Designing a nanobody against holo-[acyl-carrier-protein] synthase

How does a protein grip a surface that is both charged and greasy? On holo-[acyl-carrier-protein] synthase from Proteocatella, the site in question mixes acidic side chains with hydrophobic ones and with strand backbone available for hydrogen bonding. A binder must pay for the water it displaces from the polar groups while fitting closely over the rest. Every structure and binding effect described here is a computed prediction, with no measurement behind it.

The target sequence: MAVFGVGTDIIEIERISDILSRGDRFLDRVLTANEREYLRERGMKHESVASMWCAKEAVAKALGTGIRGFEMKDIEIIHDDLGKPAVLLHSGASETAERLGAGSILLSISHCRQYAVAMCVIEKREGAL

The starting nanobody: QVQLQESGGGLVQAGGSLRLSCAASGTNVRINYVGWYRQAPGKEREFVAAIYGRGTTNYADSVKGRFTISRDNAKNTVYLQMNSLKPEDTAVYYCAVLELNDWNLNRPAYWGQGTQVTVSS

Folding the sequences together gives this model.
């Protein structure tokens, strides 16, 4: 299968802790209501917030545009019953991915005590040039 | 291969209720997104409601508070409870699913055959 793009991101969980200590602006700008609920159900753990941030960054990098023409909340991270992450795109992010011919989006997320990391692979959409 | 079968449509008076069902088979147990869409005669198909992930729901503004989407994972079935029905809810209702790892809510890959809902005044 042809690859459209690859993206990775890594962040110190402490950086997320510091950002969250300054208020809710980060959460309001970055997370959808559904993502906030998912995190609240899990105690709003800083490693989980950092993981979600990394996931969104990895997707944005894989698209190759950065956050140009859309917001980070337009990239929504969802999880199935087994906890496997997947991606939905909304608004400007959806429009950008469609215009660029992005196909399937594959995502992996991991963390340790100090860091969160995410990797995203985007396949070319079938029939795209 | 995903196969979708809608049921539960029919004729109902305004203010009444109907419950639609969408039974899914094939690659169904790990479907990330199941949505309901509707198409009135001469109009474009429009989004109604979706359930995805661990049970997260979304609704079109026109149906919020009146329609409820739910899922029974044991039966691989998604339901749309439609209350306080109005004549403008008259349409063919389709369930649809995203292909695995697809991100585009506006272009689901697999569609059911549809079930007619008619709301008389």
């Amino acid at each position: 299968m042809a690859v459209f793009g690859v993206g990775t991101d890594i962040i110190e969980i402490e950086r997320i802790s510091d950002i969250l200590s300054r208020g809710d602006r980060f959460l309001d700008r970055v997370l959808t209501a559904n993502e906030r609920e998912y995190l609240r159900e899990r105690g709003m753990k800083h490693e989980s917030v950092a993981s979600m941030w990394c996931a969104k960054e990895a997707v944005a990098k894989a698209l190759g545009t950065g956050i140009r023409g859309f917001e980070m909340k337009d990239i929504e991270i969802i999880h199935d019953d087994l906890g496997k992450p997947a991606v939905l795109l909304h608004s400007g992010a959806s429009e950008t991915a469609e215009r660029l011919g992005a196909g399937s989006i594959l995502l992996s997320i991991s963390h340790c005590r100090q860091y969160a990391v995410a990797m995203c692979v985007i396949e070319k959409r079938e029939g795209a040039l | 291969q995903v196969q979708l079968q809608e049921s539960g449509g029919g004729l109902v008076q305004a203010g009444g209720s109907l419950r639609l069902s969408c039974a899914a088979s094939g690659t169904n147990v790990r479907i990330n997104y199941v949505g309901w869409y509707r198409q009135a005669p001469g109009k474009e198909r429009e989004f109604v409601a979706a359930i995805y992930g661990r049970g997260t729901t979304n609704y079109a503004d026109s149906v919020k508070g009146r329609f409820t989407i739910s899922r029974d994972n044991a039966k691989n079935t998604v339901y749309l409870q439609m209350n306080s029905l109005k004549p403008e809810d008259t349409a063919v209702y389709y369930c649809a699913v995203l292909e695995l790892n697809d991100w585009n809510l506006n272009r689901p890959a697999y569609w059911g055959q549809g079930t007619q809902v008619t709301v008389s005044s």

Residues are numbered sequentially along each chain, without an antibody numbering scheme. At the start, the binder's CDR1 loop offers Arg30 to the target's Asp80. In CDR2, Tyr52 lies against the target's Ile78 and Leu88, and Arg54 pairs with its Glu41. In CDR3, Trp103 nestles among the target's Leu88, Leu89, Ala97 and Ile105, while Arg107 pairs with its Glu98. This design is our first baseline. Every substitution is in the binder, and a candidate that beats the baseline replaces it.

Does Gly53 to Arg, in CDR2, improve binding, or is it a liability? It is predicted to be a serious liability. The glycine only grazes the target's His79, Asp80 and Asp81, whereas arginine makes a salt bridge to Asp81. But its neighbours pay: Tyr52 loses a hydrogen bond to the target's Asn34, and Arg54 loses its packing on Tyr38 and its backbone bond to His79. The loop may need glycine's smallness or flexibility here.

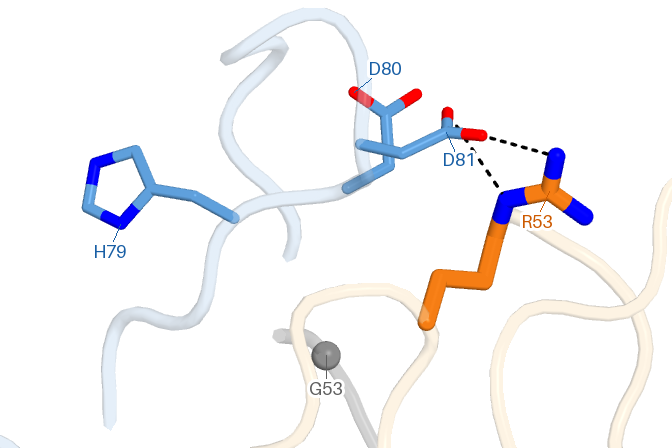
Gly53 to Arg near the target's His79, Asp80 and Asp81, with the old side chain gray, the new one orange and target residues blue, as in all close-ups. These views use one predicted model apiece and draw its polar contacts as dashes; the text follows the consensus of the predictions, so the two can differ.

Do Tyr52 to Asp and Leu105 to His disrupt association with the target? Yes, the predicted disruption is severe. Both original side chains rest on the target's Leu88, and without them no reliable pose emerges. Polar groups plausibly make poor covers for a hydrophobic patch, though we cannot divide the blame.

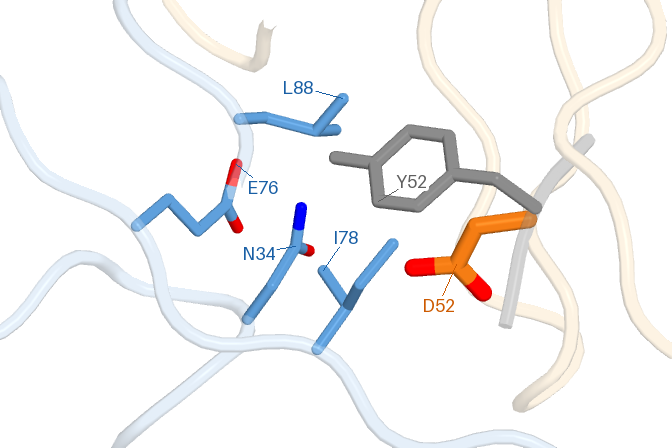
Tyr52 to Asp, laid onto the baseline's pose, with the target's Asn34, Glu76, Ile78 and Leu88.

What do Arg54 to Lys and, in CDR3, Asp102 to Asn do to affinity? They lower it, by prediction. Lysine keeps the charge but gives up arginine's salt bridge to the target's Glu41, its backbone bond to His79 and its packing on Tyr38, His79 and Asp80. Position 102 skims the target's Val87 and Leu88 either way. The lost contacts suggest position 54 as the cause, but the pair cannot establish that.

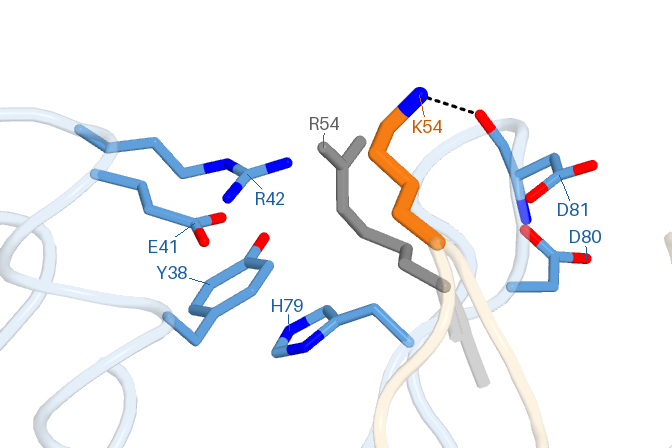
Arg54 to Lys, with the target's Tyr38, Glu41, Arg42, His79, Asp80 and Asp81.

Do Arg30 to Tyr and Tyr52 to Arg help or hurt? They are expected to hurt badly, and the binder has no dependable placement. One removes the charge that pairs with the target's Asp80; the other puts a charge where a ring covered Ile78 and Leu88. An acidic target need not welcome arginine everywhere.

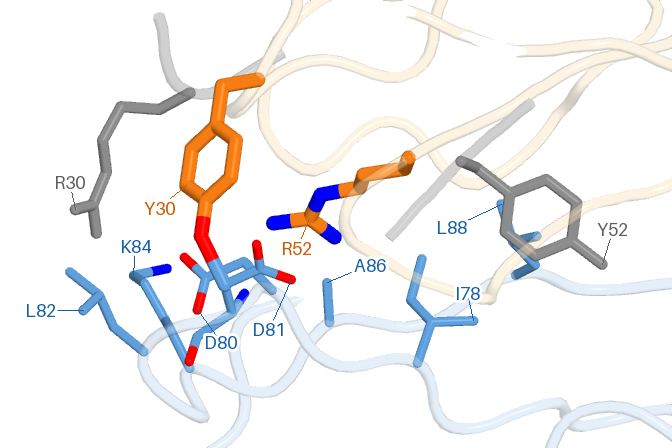
Tyr52 to Arg and Arg30 to Tyr, with target residues including Ile78, Asp80, Asp81 and Leu88.

Do Asn101 to Ile and Trp103 to Leu, both in CDR3, disrupt association? Yes, drastically in the model, which finds no convincing pose. Asn101 had bonded backbone to backbone with the target's Ile105, and Trp103 had filled a broad hollow while hydrogen bonding to the backbone of Leu89 and Gly103. Leucine is hydrophobic too, but it lacks tryptophan's area and ring NH, which may account for the loss.

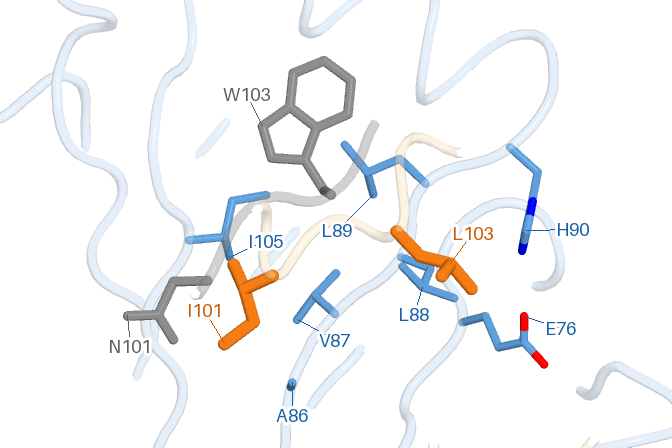
Trp103 to Leu and Asn101 to Ile, laid onto the baseline's pose, with target residues including Val87, Leu88, Leu89 and Ile105.

What do Tyr52 to Pro and Arg107 to Lys do to affinity? Predicted affinity falls steeply, and the pose is again uncertain. Proline cannot reproduce tyrosine's reach across the target's Ile78 and Leu88, and it constrains the backbone. Lysine could in principle still pair with the target's Glu98, so proline is the likelier culprit.

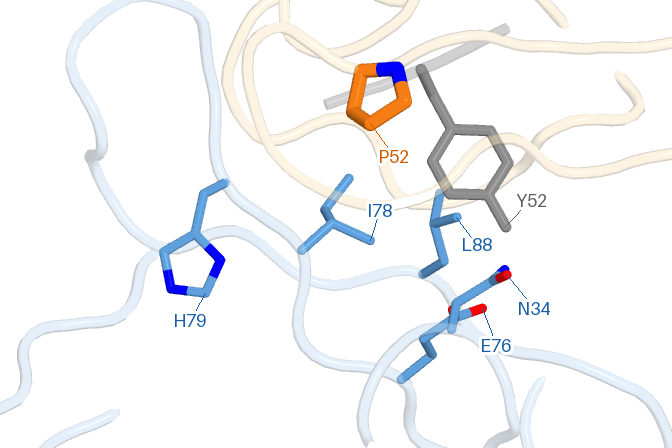
Tyr52 to Pro, with the target's Asn34, Glu76, Ile78, His79 and Leu88.

Does Thr57 to Tyr, in CDR2, improve binding, or is it a liability? It improves predicted binding and enters the baseline. Threonine had no lasting contact; now the backbone at 57 hydrogen bonds to the target's Asn34. Tyr52 trades Asn34 and Leu88 for the target's His79 and Asp80, Thr56 settles on Ile78, and Arg54 releases its backbone bond to His79. The benefit seems to come from reseating the loop, since the new ring has no evident partner.

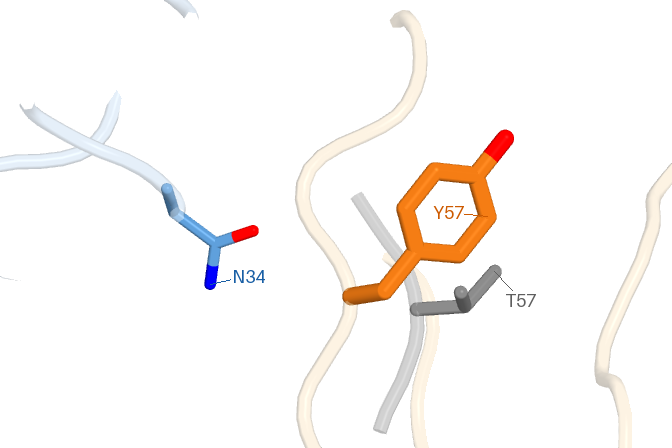
Thr57 to Tyr beside the target's Asn34.

Do Gly55 to Arg and Asn58 to His, in the same loop, disrupt association? No, they are predicted to promote it, and both are carried forward. Asn58 had a hydrogen bond to the target's Glu76; histidine keeps it, packs against that residue and also bonds to Asn34. Arg55 merely brushes the target's Asn34 and Glu41, where glycine had no steady contact. Histidine shows the clearer gain, although arginine's charge may also suit these acidic surroundings.

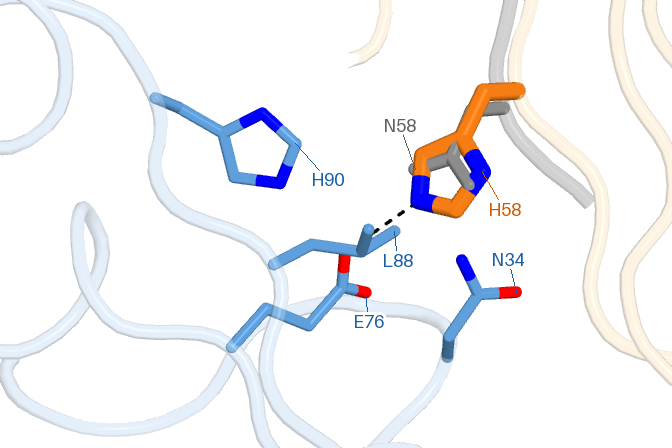
Asn58 to His, with the target's Asn34, Glu76, Leu88 and His90.

What does Tyr52 to Asn do to affinity? It lowers computed affinity sharply. Tyrosine spans the target's Ile78, His79 and Asp80, while asparagine hardly reaches the first two. A new salt bridge from the binder's framework Arg71 to Asp81 does not compensate. Because this substitution comes alone, it shows directly that position 52 matters, probably through the ring's broad packing surface.

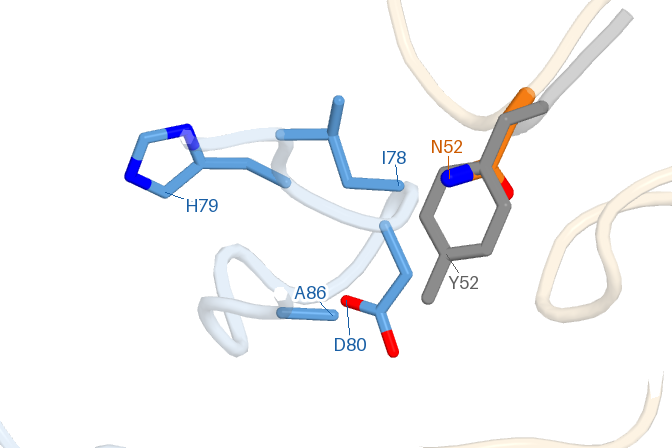
Tyr52 to Asn, with the target's Ile78, His79, Asp80 and Ala86.

Are Trp103 to Leu and Arg107 to Asn an improvement or a liability? A heavy liability, the prediction says. Leucine leaves tryptophan's hollow and only skirts the target's Ile78 and Ala86 to Leu88. Asparagine forfeits the salt bridge to Glu98, and the binder's Asn101 loses its backbone bond to Ile105. Much of CDR3's hold goes at once, so neither substitution can be singled out.

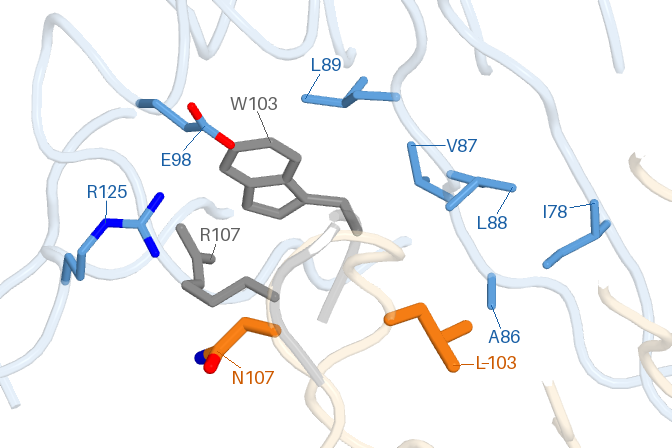
Trp103 to Leu and Arg107 to Asn, with target residues including Leu88, Leu89, Glu98 and Arg125.

Does Asp102 to Glu disrupt association? No, modelled association improves, and glutamate joins the baseline. Both acids make only glancing contact with the target's Val87 and Leu88, and the binder even loses some packing, Asn101 on Leu106 and Trp103 on Leu88. The contacts do not explain this gain.

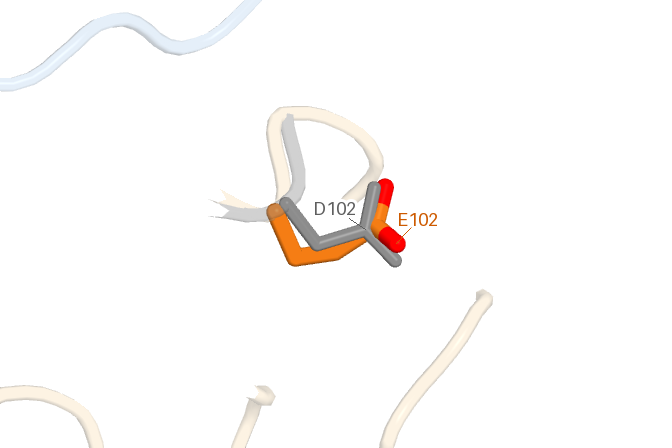
Asp102 to Glu, with no target residue close enough to be drawn.

What do Tyr52 to Trp and Tyr57 to Asp do to affinity? They cut predicted affinity greatly. Yet tryptophan keeps tyrosine's partners, adds the target's Ala86 and bonds to the backbone of His79, while Asp57 retains the backbone bond to Asn34. The contacts offer no explanation. Perhaps the larger ring strains the loop, or the new acid is repelled by the target's own.

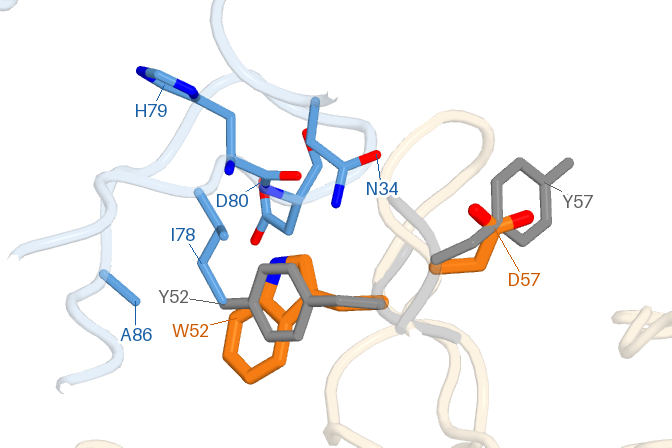
Tyr52 to Trp and Tyr57 to Asp, with the target's Asn34, Ile78, His79, Asp80 and Ala86.

Does Asn32 to Met, in CDR1, help binding or hinder it? Neither; it is predicted to be about neutral, and the baseline stays. Methionine drops asparagine's contact with the target's Asp80. Gains elsewhere may offset this, including Tyr52 against the target's Ala86 and Arg71 pairing with Asp81.

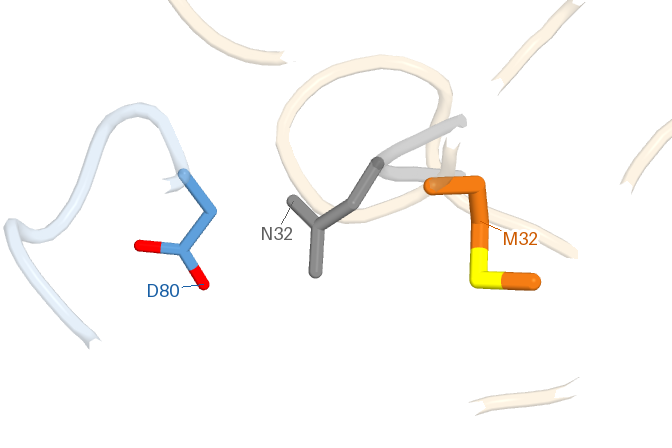
Asn32 to Met near the target's Asp80.

Does Arg54 to Lys, by itself, disrupt association? No, computed association is essentially unaffected, and arginine remains. In this baseline, either residue packs on the target's Asp81 and bonds to it through its own backbone, a job that needs no guanidinium group. The earlier loss may therefore reflect the loop's former seating, or the accompanying Asp102 to Asn.

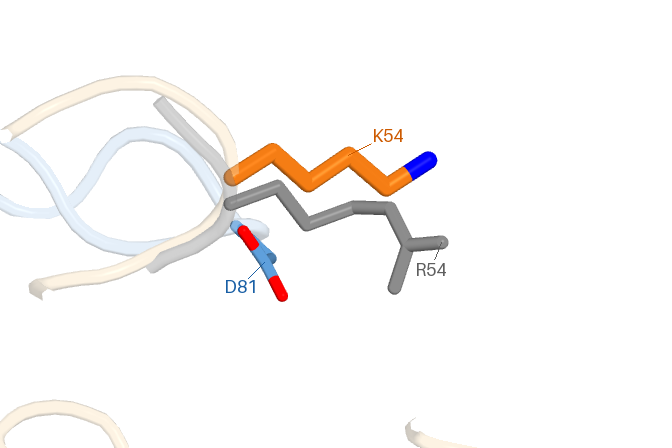
Arg54 to Lys beside the target's Asp81.

What do Arg30 to Gln and Arg55 to His do to affinity? They raise it in the prediction, and both enter the baseline. Position 30 by now has no steady contact, with either side chain. Arg55 has come to form a salt bridge with the target's Glu41; histidine hydrogen bonds to Glu41 instead and packs along Glu37, Tyr38 and Glu41. Arg71 also gains its bridge to Asp81, though Arg54 and His58 each shed a contact. A compact ring may fit this helix better, but glutamine could contribute too.

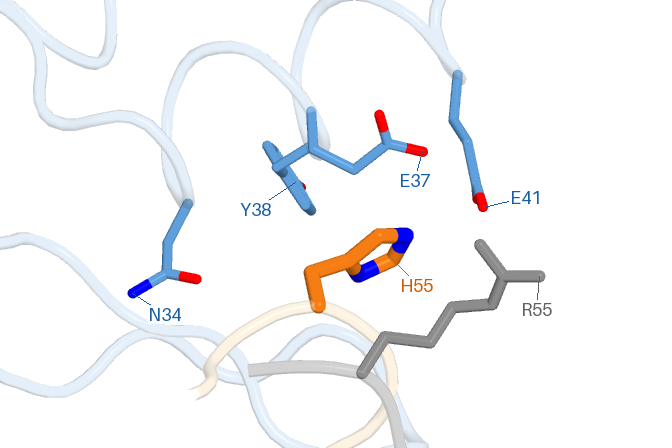
Arg55 to His, with the target's Asn34, Glu37, Tyr38 and Glu41.

Do His55 to Gly and Asn101 to Glu improve binding, or are they a liability? They are a major predicted liability, leaving no trustworthy pose. Glycine removes the ring from the target's helix, and glutamate brings a charge to where Asn101 met Ser104 and Ile105. Earlier designs docked with Gly55, so suspicion falls on glutamate or on the combination.

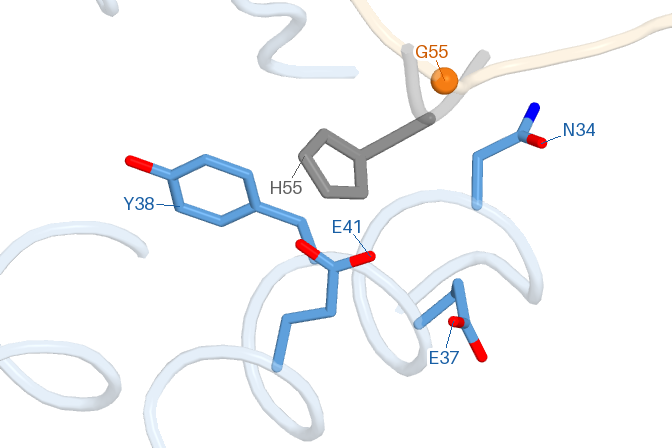
His55 to Gly, laid onto the baseline's pose, with the target's Asn34, Glu37, Tyr38 and Glu41.

The best design therefore carries Arg30 to Gln, Gly55 to His, Thr57 to Tyr, Asn58 to His and Asp102 to Glu. It is predicted to bind far better than the start, with a confidently modelled interface.

Its sequence: QVQLQESGGGLVQAGGSLRLSCAASGTNVQINYVGWYRQAPGKEREFVAAIYGRHTYHYADSVKGRFTISRDNAKNTVYLQMNSLKPEDTAVYYCAVLELNEWNLNRPAYWGQGTQVTVSS

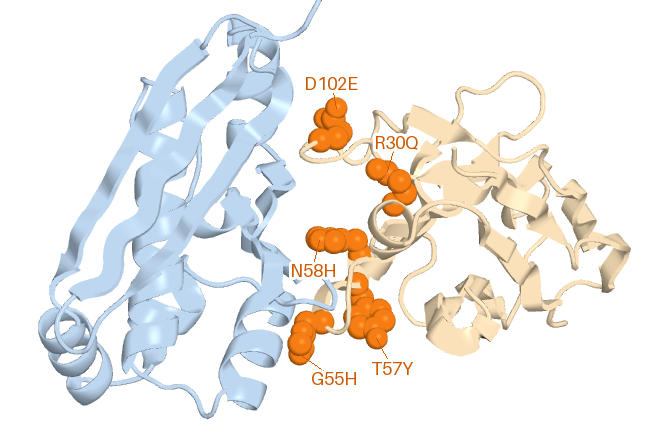
The final complex, with the target pale blue, the binder pale orange and side chains that differ from the start as orange spheres.

So what does this target want? In CDR2, the predictions favor tyrosine at 52 over the target's Ile78 to Asp80, glycine at 53, and tyrosine at 57, whose backbone meets Asn34. They favor histidines at 55 and 58, compact rings that hydrogen bond to the target's Glu41 and Glu76. Position 54 accepts arginine or lysine in the reseated loop, and framework Arg71 pairs with the target's Asp81.

In CDR3, they favor keeping Trp103 in the hollow by the target's Leu89 and Ile105, Asn101 along the strand, Leu105 on the target's Leu88 and Arg107 against Glu98, although these were changed only in pairs. Glutamate is preferred at 102, for reasons unseen. The predictions argue against shrinking the aromatic anchors, putting charges on the hydrophobic patch, and buying a salt bridge at the cost of a loop's fit.